Side-chain swaps in an antibody against a bacterial DUF4160 protein

The surface this antibody Fv covered on its target, a bacterial DUF4160 domain-containing protein, ran from an acidic loop, across several strands, to one face of a helix. All the structures and binding effects here were inferred by computation, not observed in experiments.

Target: MPTVFRHLGFRFFFYANEGTPREPVHIHVDSAEGEAKFWMQPVIHVAYNDGYSARTLRQLHEIVEANRNRIERAWYDFFGN

Starting design: VH: QVQLVQSGAEVKKPGSSVKVSCKASGGIHAFDTYSWVRQAPGQGLEWMGWILFYVDFANYAQKFQGRVIITADESSNTAYMELNSLKSEDTAVYYCAKKDVIASKSPSSPHGGSRLIWGQGTMVTVSS VL: DIVLTQTPLSLPVSLGDQASISCRSSQSLLDDEGDNALHWYLQKPGQSPKLLIYKASNRESGVPDRFSGSGSGTDFTLKISRVEAEDLGVYFCSQQLHLGTLTFGAGTKLELK

Modelled complex:
Amino acid sequence: MPTVFRHLGFRFFFYANEGTPREPVHIHVDSAEGEAKFWMQPVIHVAYNDGYSARTLRQLHEIVEANRNRIERAWYDFFGN
Amino acid sequence: QVQLVQSGAEVKKPGSSVKVSCKASGGIHAFDTYSWVRQAPGQGLEWMGWILFYVDFANYAQKFQGRVIITADESSNTAYMELNSLKSEDTAVYYCAKKDVIASKSPSSPHGGSRLIWGQGTMVTVSS
Amino acid sequence: DIVLTQTPLSLPVSLGDQASISCRSSQSLLDDEGDNALHWYLQKPGQSPKLLIYKASNRESGVPDRFSGSGSGTDFTLKISRVEAEDLGVYFCSQQLHLGTLTFGAGTKLELK
Repeated sequence: MPTVFRHLGFRFFFYANEGTPREPVHIHVDSAEGEAKFWMQPVIHVAYNDGYSARTLRQLHEIVEANRNRIERAWYDFFGN
Repeated sequence: QVQLVQSGAEVKKPGSSVKVSCKASGGIHAFDTYSWVRQAPGQGLEWMGWILFYVDFANYAQKFQGRVIITADESSNTAYMELNSLKSEDTAVYYCAKKDVIASKSPSSPHGGSRLIWGQGTMVTVSS
Repeated sequence: DIVLTQTPLSLPVSLGDQASISCRSSQSLLDDEGDNALHWYLQKPGQSPKLLIYKASNRESGVPDRFSGSGSGTDFTLKISRVEAEDLGVYFCSQQLHLGTLTFGAGTKLELK
């Protein structure tokens, strides 16, 4: 499970096996509070949430937006185009 | 419990437009998606598109691209679907449906993150 | 696009019969969380659809245990162990595995012989 980056106690990562067939580009985030998944396309939005409050989800959405290019480059580097 | 309450039935002439509302009476999570689905008499369900309230972003089925506009007003917890250039084949019941994306995987909570909550439907009749 | 194919499209029964309805997906509905994004609904005349089974095999609250769902990946089955009059109507499967597109089977009409 490659970690893409860490920020403020959150770990942003991919699973090595992203479904069958491979899922569209996304990022997982976990912490002591919970876990979530964000779709990166067509706009960044929550795929699912377990444990995060609405306030934390807004914070995570902002972090994912700020790191969009890093996440997408890491995805395509890891899984290929 | 969230309920979706839709606007009343409408009778329209060909070439006109209709705008259907869908209000979430129990509150709304900004991260949920709201879909519009129609059902012509005696036919199956046809997805039209969805909206995400948080960013006011809509995505449309290819068949409806250019004719449908889906919008939202987060302050009133209401989604809207407008269908333009109506034809007789647009006669259908129009449903809004909400996907609950806030879900818990804990053993004490049902995992309902992919189920839909449906409005009561709005009959739109297009006749000359 | 993911296509859902239901069989049969019409299922005439007598009350007390078992009923079995198939839904096949053009691609796997298994997500990276290990869940199948396949759901079953019952629609009675003049009503909106009502959820019966979510994530292939989980009964929604208030759904009788005579309803069961099974399958994984591309092949899914809804079974009714003993059909009652209140079970008559149109059953359809649905999926929303990925971004935005919600897909439905054509429906199976459960009706009296």

Numbering runs sequentially along each chain. Antibody residues are marked heavy-chain or light-chain, and unmarked residues are the target's.

The first trial swapped light-chain D to N at position 32, in CDR-L1, and was likely a wash for binding. The aspartate had a salt bridge with K37 and hydrogen bonds to H26, H28 and E23, but sat near the like charges of E18 and E23. Asparagine gave up those bonds and hydrogen-bonded to E18. Relief from repulsion may have offset the losses. The starting design stayed the current lead.

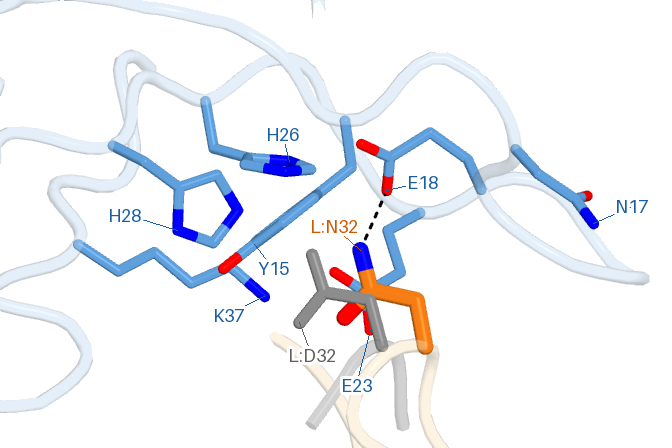
Light-chain D to N at position 32 near E18, E23, H26, H28 and K37, with the old side chain gray, the new one orange and target residues blue. The close-ups each come from a single predicted structure, whose polar contacts are dashed; the description keeps to bonds found in a majority of the models.

Next came light-chain T to I at position 101, in CDR-L3, which I'd call a predicted winner. Neither residue touched the target consistently, so the effect was presumably indirect. Heavy-chain T33 picked up H45, heavy-chain W50 reached P42, and heavy-chain K99 hydrogen-bonded to the V46 backbone, while heavy-chain F31 left V46. This became the current lead.

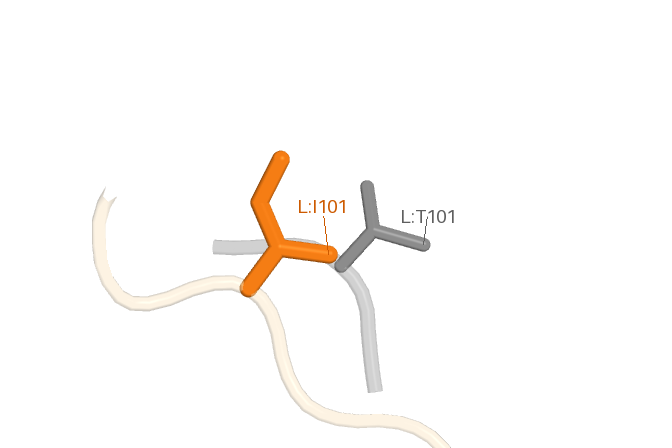
Light-chain T to I at position 101, with no target residue close enough to draw.

Trial 3 combined heavy-chain F to Y at position 31, heavy-chain L to G at position 52 and light-chain D to F at position 32. According to the prediction, it bound far worse than the current lead. The old residues had gripped the helix, H45 and the polar site around K37, respectively. The variant could not be placed reliably, so I couldn't assign blame, though phenylalanine cannot reproduce aspartate's polar bonds.

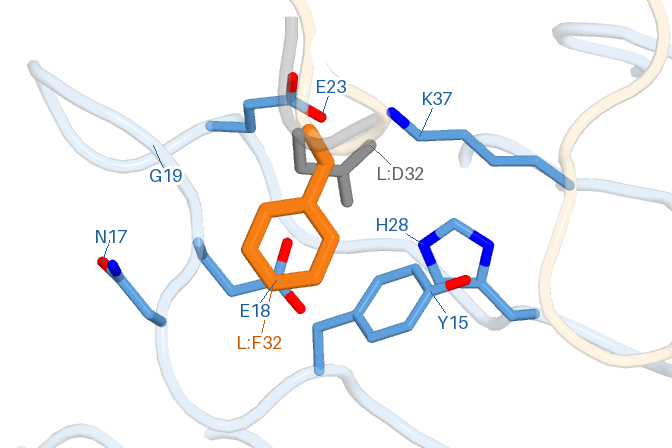
Light-chain D to F at position 32, overlaid on the earlier design's pose near E18, E23, H28 and K37.

For heavy-chain H to N at position 29, in CDR-H1, the computed verdict was no real change. Histidine had only grazed A54, and asparagine found no regular partner. Light-chain H98 gained E23, while heavy-chain T33 and heavy-chain K99 lost their recent contacts. The swap was not kept.

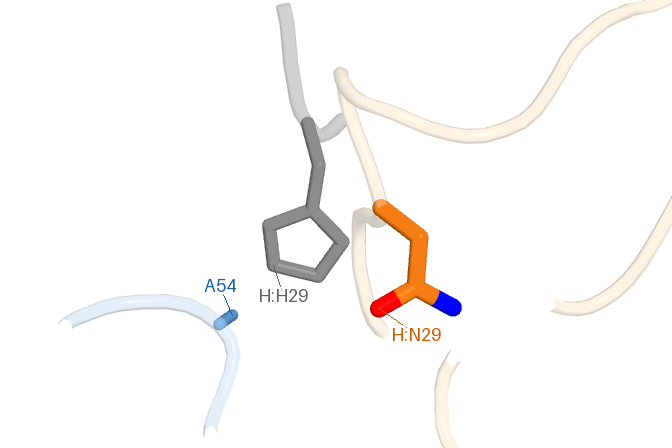
Heavy-chain H to N at position 29, beside A54.

Once heavy-chain W to F at position 50 and heavy-chain G to W at position 112 were made, the modelled interaction was badly undermined. The original tryptophan had covered P42, V43 and H45, and the glycine had a backbone-to-backbone hydrogen bond with N49. No trustworthy pose emerged. A smaller ring may have covered too little, or the new tryptophan may have crowded the strand.

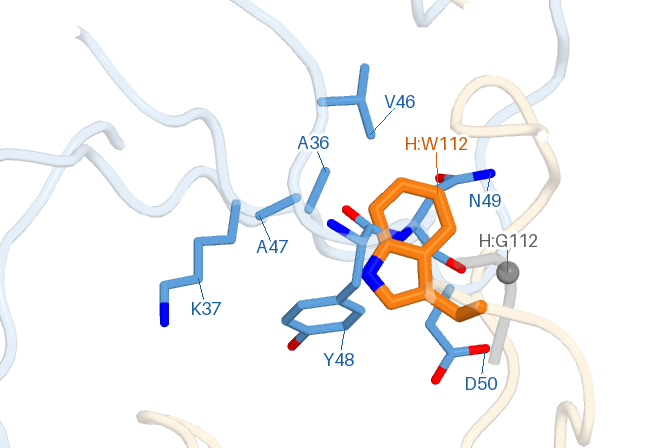
Heavy-chain G to W at position 112, overlaid on the earlier design's pose near A47, Y48, N49 and D50.

With heavy-chain L to Y at position 52 and V to K at position 55, both in CDR-H2, predicted binding improved greatly. Leucine had touched only H45, whereas tyrosine also packed against H61 and hydrogen-bonded to it. Lysine kept valine's contact with V43, reached H61 and formed a salt bridge with E65. Some contacts shifted elsewhere, including loss of the heavy-chain G112 bond. Longer side chains with polar tips apparently let the loop span from strand to helix. The pair entered the current lead.

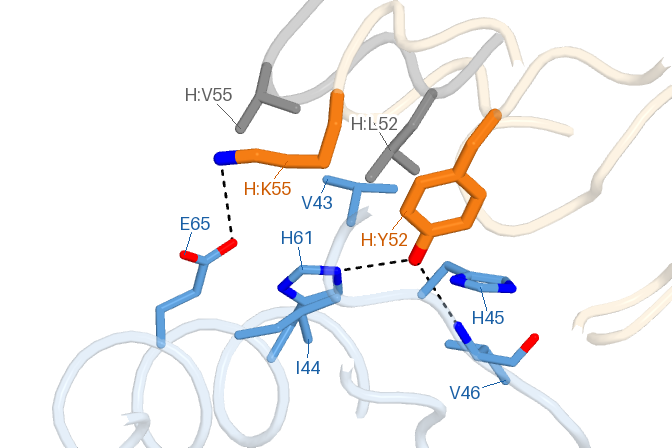
Heavy-chain L to Y at position 52 and V to K at position 55, with V43, H45, H61 and E65.

Trial 7, light-chain H to Q at position 98 with L to Q at position 99, was likely a setback. The first glutamine lost histidine's packing on E23 and P24. The second still lay against P24 and W39 and added a hydrogen bond to the Q41 backbone, while heavy-chain N59 lost P42. A proline and a tryptophan may simply suit greasy leucine better than a polar amide.

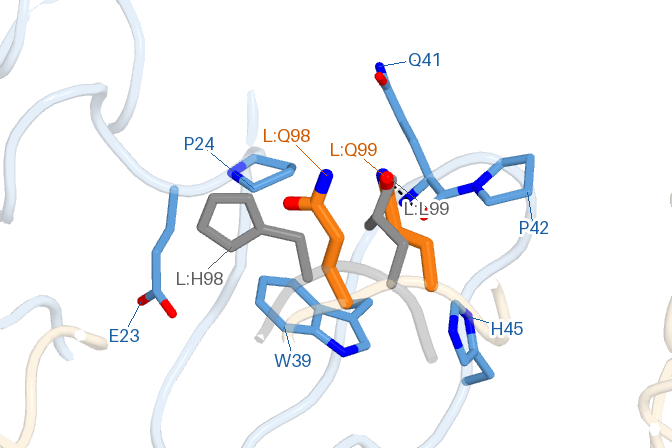
Light-chain H to Q at position 98 and L to Q at position 99, near E23, P24, W39 and Q41.

Then came heavy-chain G to R at position 113 with light-chain E to R at position 33, which I'd call a winner in the model. The heavy-chain position had no steady partner either way. The light-chain arginine kept glutamate's packing on Y15 and Y48 and its hydrogen bond to Y48, but replaced a like-charge approach to E35 with a salt bridge to D50. That charge reversal seemed the likelier cause, though it was never tested alone. Both swaps were carried forward.

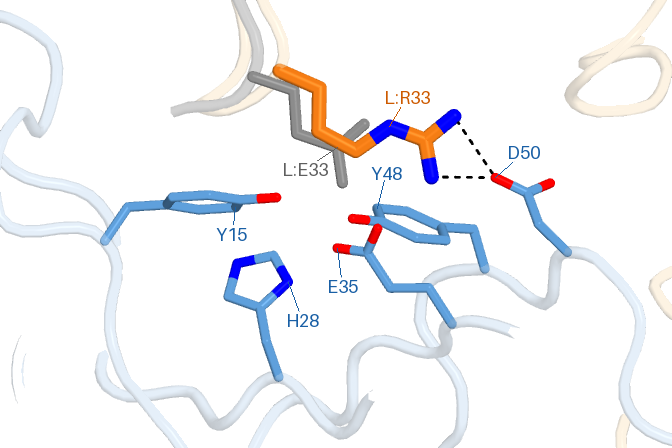
Light-chain E to R at position 33, with Y15, E35, Y48 and D50.

Trial 9 made heavy-chain K to Y at position 55, light-chain Q to N at position 96 and light-chain L to F at position 99. The prediction had it binding far worse than the current lead. Tyrosine added packing on I44 and E65 but traded the salt bridge for a hydrogen bond. Phenylalanine spread onto Q41 and P42, and light-chain position 96 stayed out of steady contact. Meanwhile heavy-chain F31 lost A54, and heavy-chain Y54 lost R58 and E62, suggesting a loosened hold on the helix.

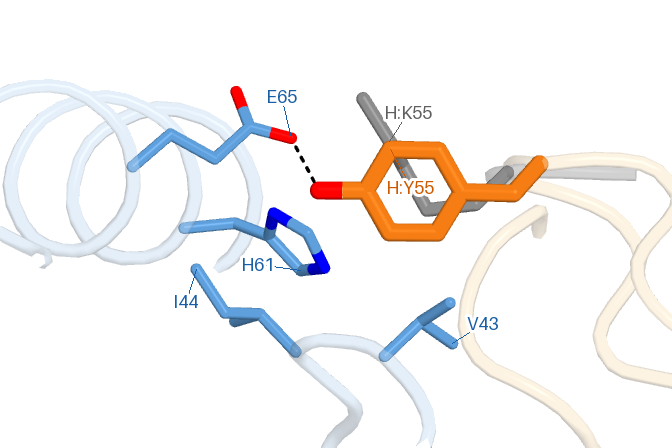
Heavy-chain K to Y at position 55, with V43, I44, H61 and E65.

For heavy-chain K to S at position 105, heavy-chain R to N at position 113 and light-chain H to N at position 98, the computed result was an improvement. In CDR-H3, serine touched G51 where lysine had touched D50. Unlike arginine, the heavy-chain asparagine engaged the target, packing on Y48 and hydrogen-bonding to D50 and the N49 backbone, so a short amide plausibly fitted this strand better. The light-chain asparagine kept P24 and W39 but released E23. The current lead took all three swaps.

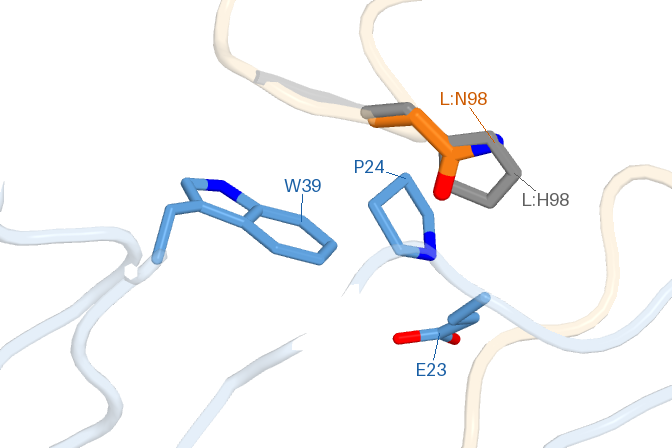
Light-chain H to N at position 98, with E23, P24 and W39.

After heavy-chain I to L at position 28 and light-chain L to F at position 99, the predicted interaction was weakened. The heavy-chain leucine lost isoleucine's contact with A54, and heavy-chain N113 lost its bond to D50. Phenylalanine again reached Q41 and P42, but broader contact did not make up for whatever the pair cost.

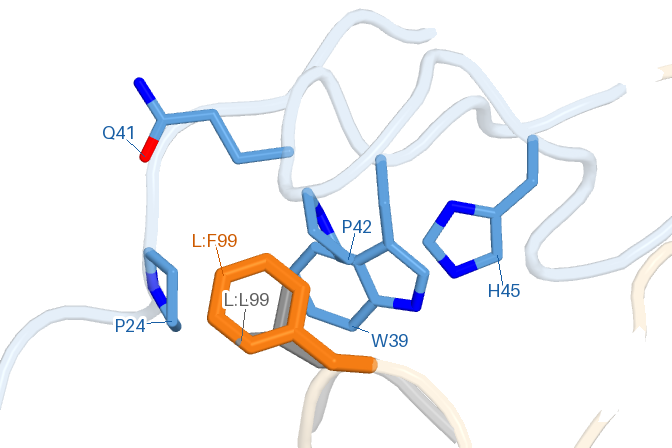
Light-chain L to F at position 99, with P24, W39, Q41 and P42.

With light-chain S to G at position 28, in CDR-L1, modelled binding held about level. Serine had brushed T20 and glycine brushed P21, so there was probably little to lose at this rim. The current lead stood.

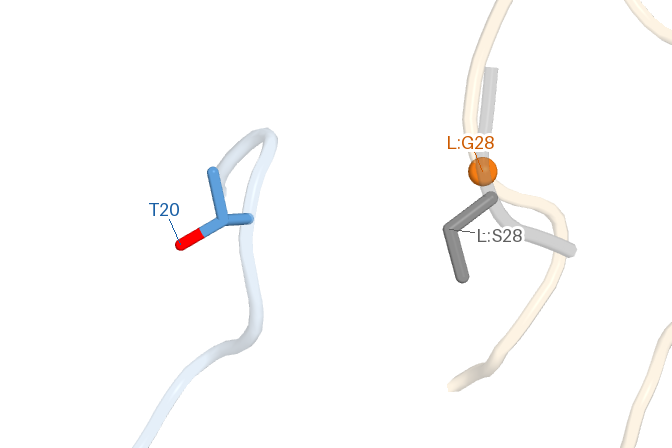
Light-chain S to G at position 28, beside T20.

Trial 13 combined heavy-chain F to E at position 31, heavy-chain S to K at position 105 and light-chain N to H at position 98, and was likely a large setback. Phenylalanine had nestled among V46, A54, L57, R58 and H61. Glutamate kept only L57 and R58, with no salt bridge to that arginine. The other swaps restored earlier residues and their contacts, while heavy-chain N113 lost Y48 and D50. I suspected the charge in a largely nonpolar patch, but the reversions could have contributed.

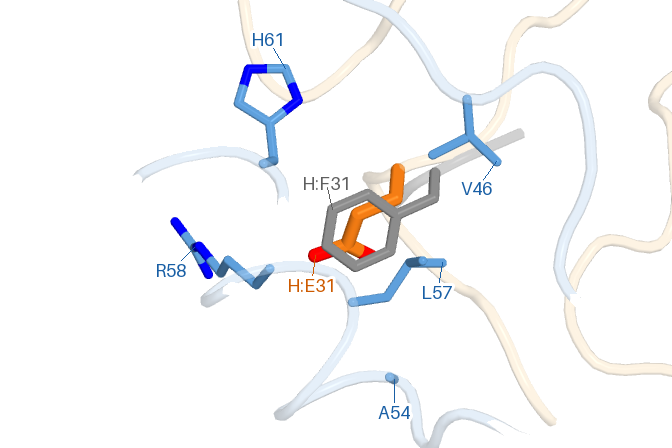
Heavy-chain F to E at position 31, with V46, A54, L57, R58 and H61.

Heavy-chain Y to W at position 54 with light-chain L to W at position 99 was what I'd call a heavy loser in the prediction. The heavy-chain tryptophan still packed on R58 and H61 but lacked tyrosine's hydrogen bond to E62, and heavy-chain K55 slipped off H61. The light-chain tryptophan gained P42 and a bond to the Q41 backbone. The missing hydroxyl, the extra bulk or both could have been responsible.

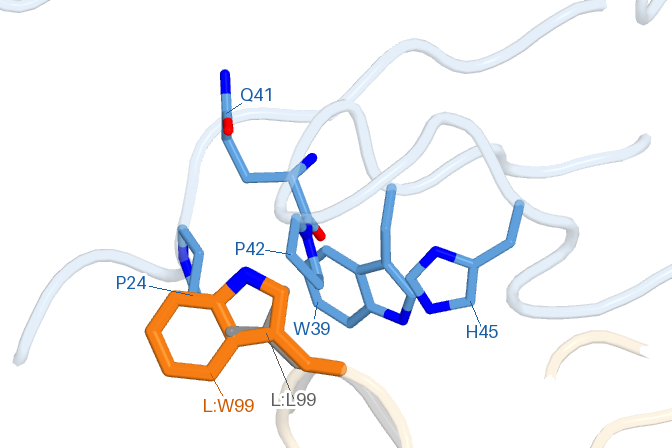
Light-chain L to W at position 99, with P24, W39, Q41 and P42.

Trial 15 made heavy-chain Y to L at position 52, Y to K at position 54 and K to T at position 55. According to the prediction, it bound far worse than the current lead. Leucine and threonine only skimmed the V43 region, and lysine found no steady partner. Their predecessors' bonds to H61, E62 and E65 all disappeared. A new salt bridge from light-chain R33 to E35 evidently could not compensate.

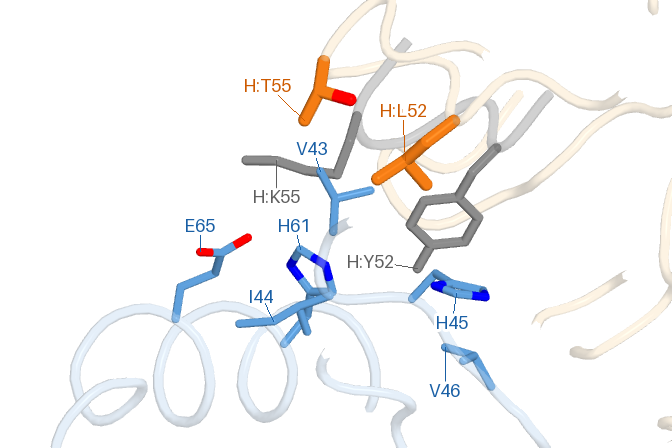
Heavy-chain Y to L at position 52 and K to T at position 55, with V43, H45, H61 and E65.

For light-chain S to L at position 28, the computed outcome was essentially unchanged. Leucine packed properly against T20, while light-chain R33 lost Y15. With glycine also neutral, this position looked indifferent to size, and serine stayed.

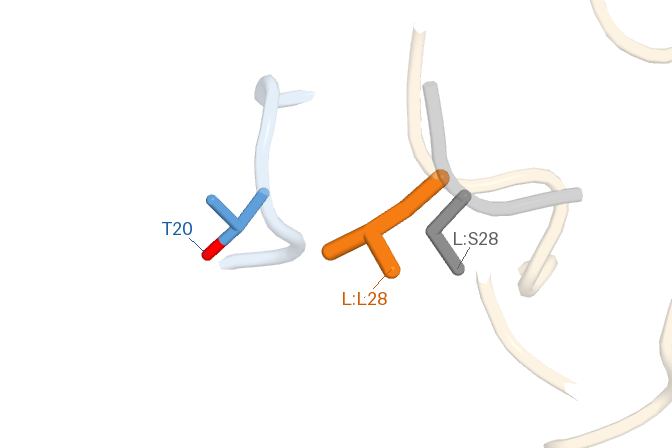
Light-chain S to L at position 28, beside T20.

Once heavy-chain V to I at position 101 was made, in CDR-H3, the predicted interaction was roughly preserved. Isoleucine kept the V46 contact and the backbone hydrogen bond to N49, but no longer packed on N49, and heavy-chain N113 lost its bond to D50. The extra carbon offered no evident benefit, so valine stayed.

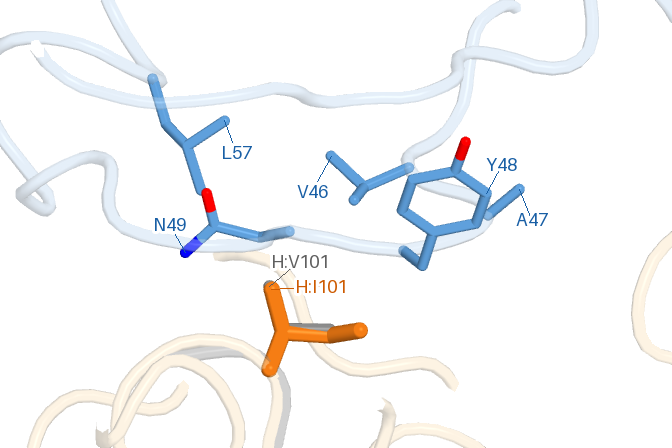
Heavy-chain V to I at position 101, with V46, N49 and L57.

The best design overall came from trial 10, with a confidently modelled interface and far better predicted binding than the start. It carried heavy-chain Y52, K55, S105 and N113, and light-chain R33, N98 and I101.

Final design: VH: QVQLVQSGAEVKKPGSSVKVSCKASGGIHAFDTYSWVRQAPGQGLEWMGWIYFYKDFANYAQKFQGRVIITADESSNTAYMELNSLKSEDTAVYYCAKKDVIASSSPSSPHGNSRLIWGQGTMVTVSS VL: DIVLTQTPLSLPVSLGDQASISCRSSQSLLDDRGDNALHWYLQKPGQSPKLLIYKASNRESGVPDRFSGSGSGTDFTLKISRVEAEDLGVYFCSQQLNLGILTFGAGTKLELK

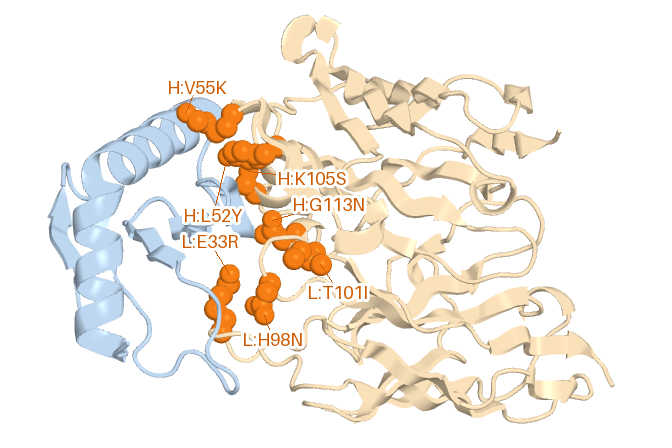
The final complex, with the target pale blue, the antibody pale orange and side chains that differ from the start as orange spheres.

Along the helix, the predictions favored a nonpolar ring at heavy-chain position 31 against V46 and L57, tyrosines at heavy-chain positions 52 and 54 for H61 and E62, and heavy-chain K55 opposite E65. Heavy-chain W50 supplied cover for P42 and H45. Around Y48 and D50, they favored a positive charge at light-chain position 33 and a short amide at heavy-chain position 113. Light-chain position 32 accepted aspartate or asparagine, and light-chain I101 apparently helped indirectly.

They argued against stripping CDR-H2 of its polar bonds, putting a charge at heavy-chain position 31, or replacing light-chain L99 against P24 and W39 with something polar or bulkier. Those warnings all came from combined swaps, so they are less certain for any one position. At the rim, swaps at heavy-chain position 29 and light-chain position 28 made little predicted difference.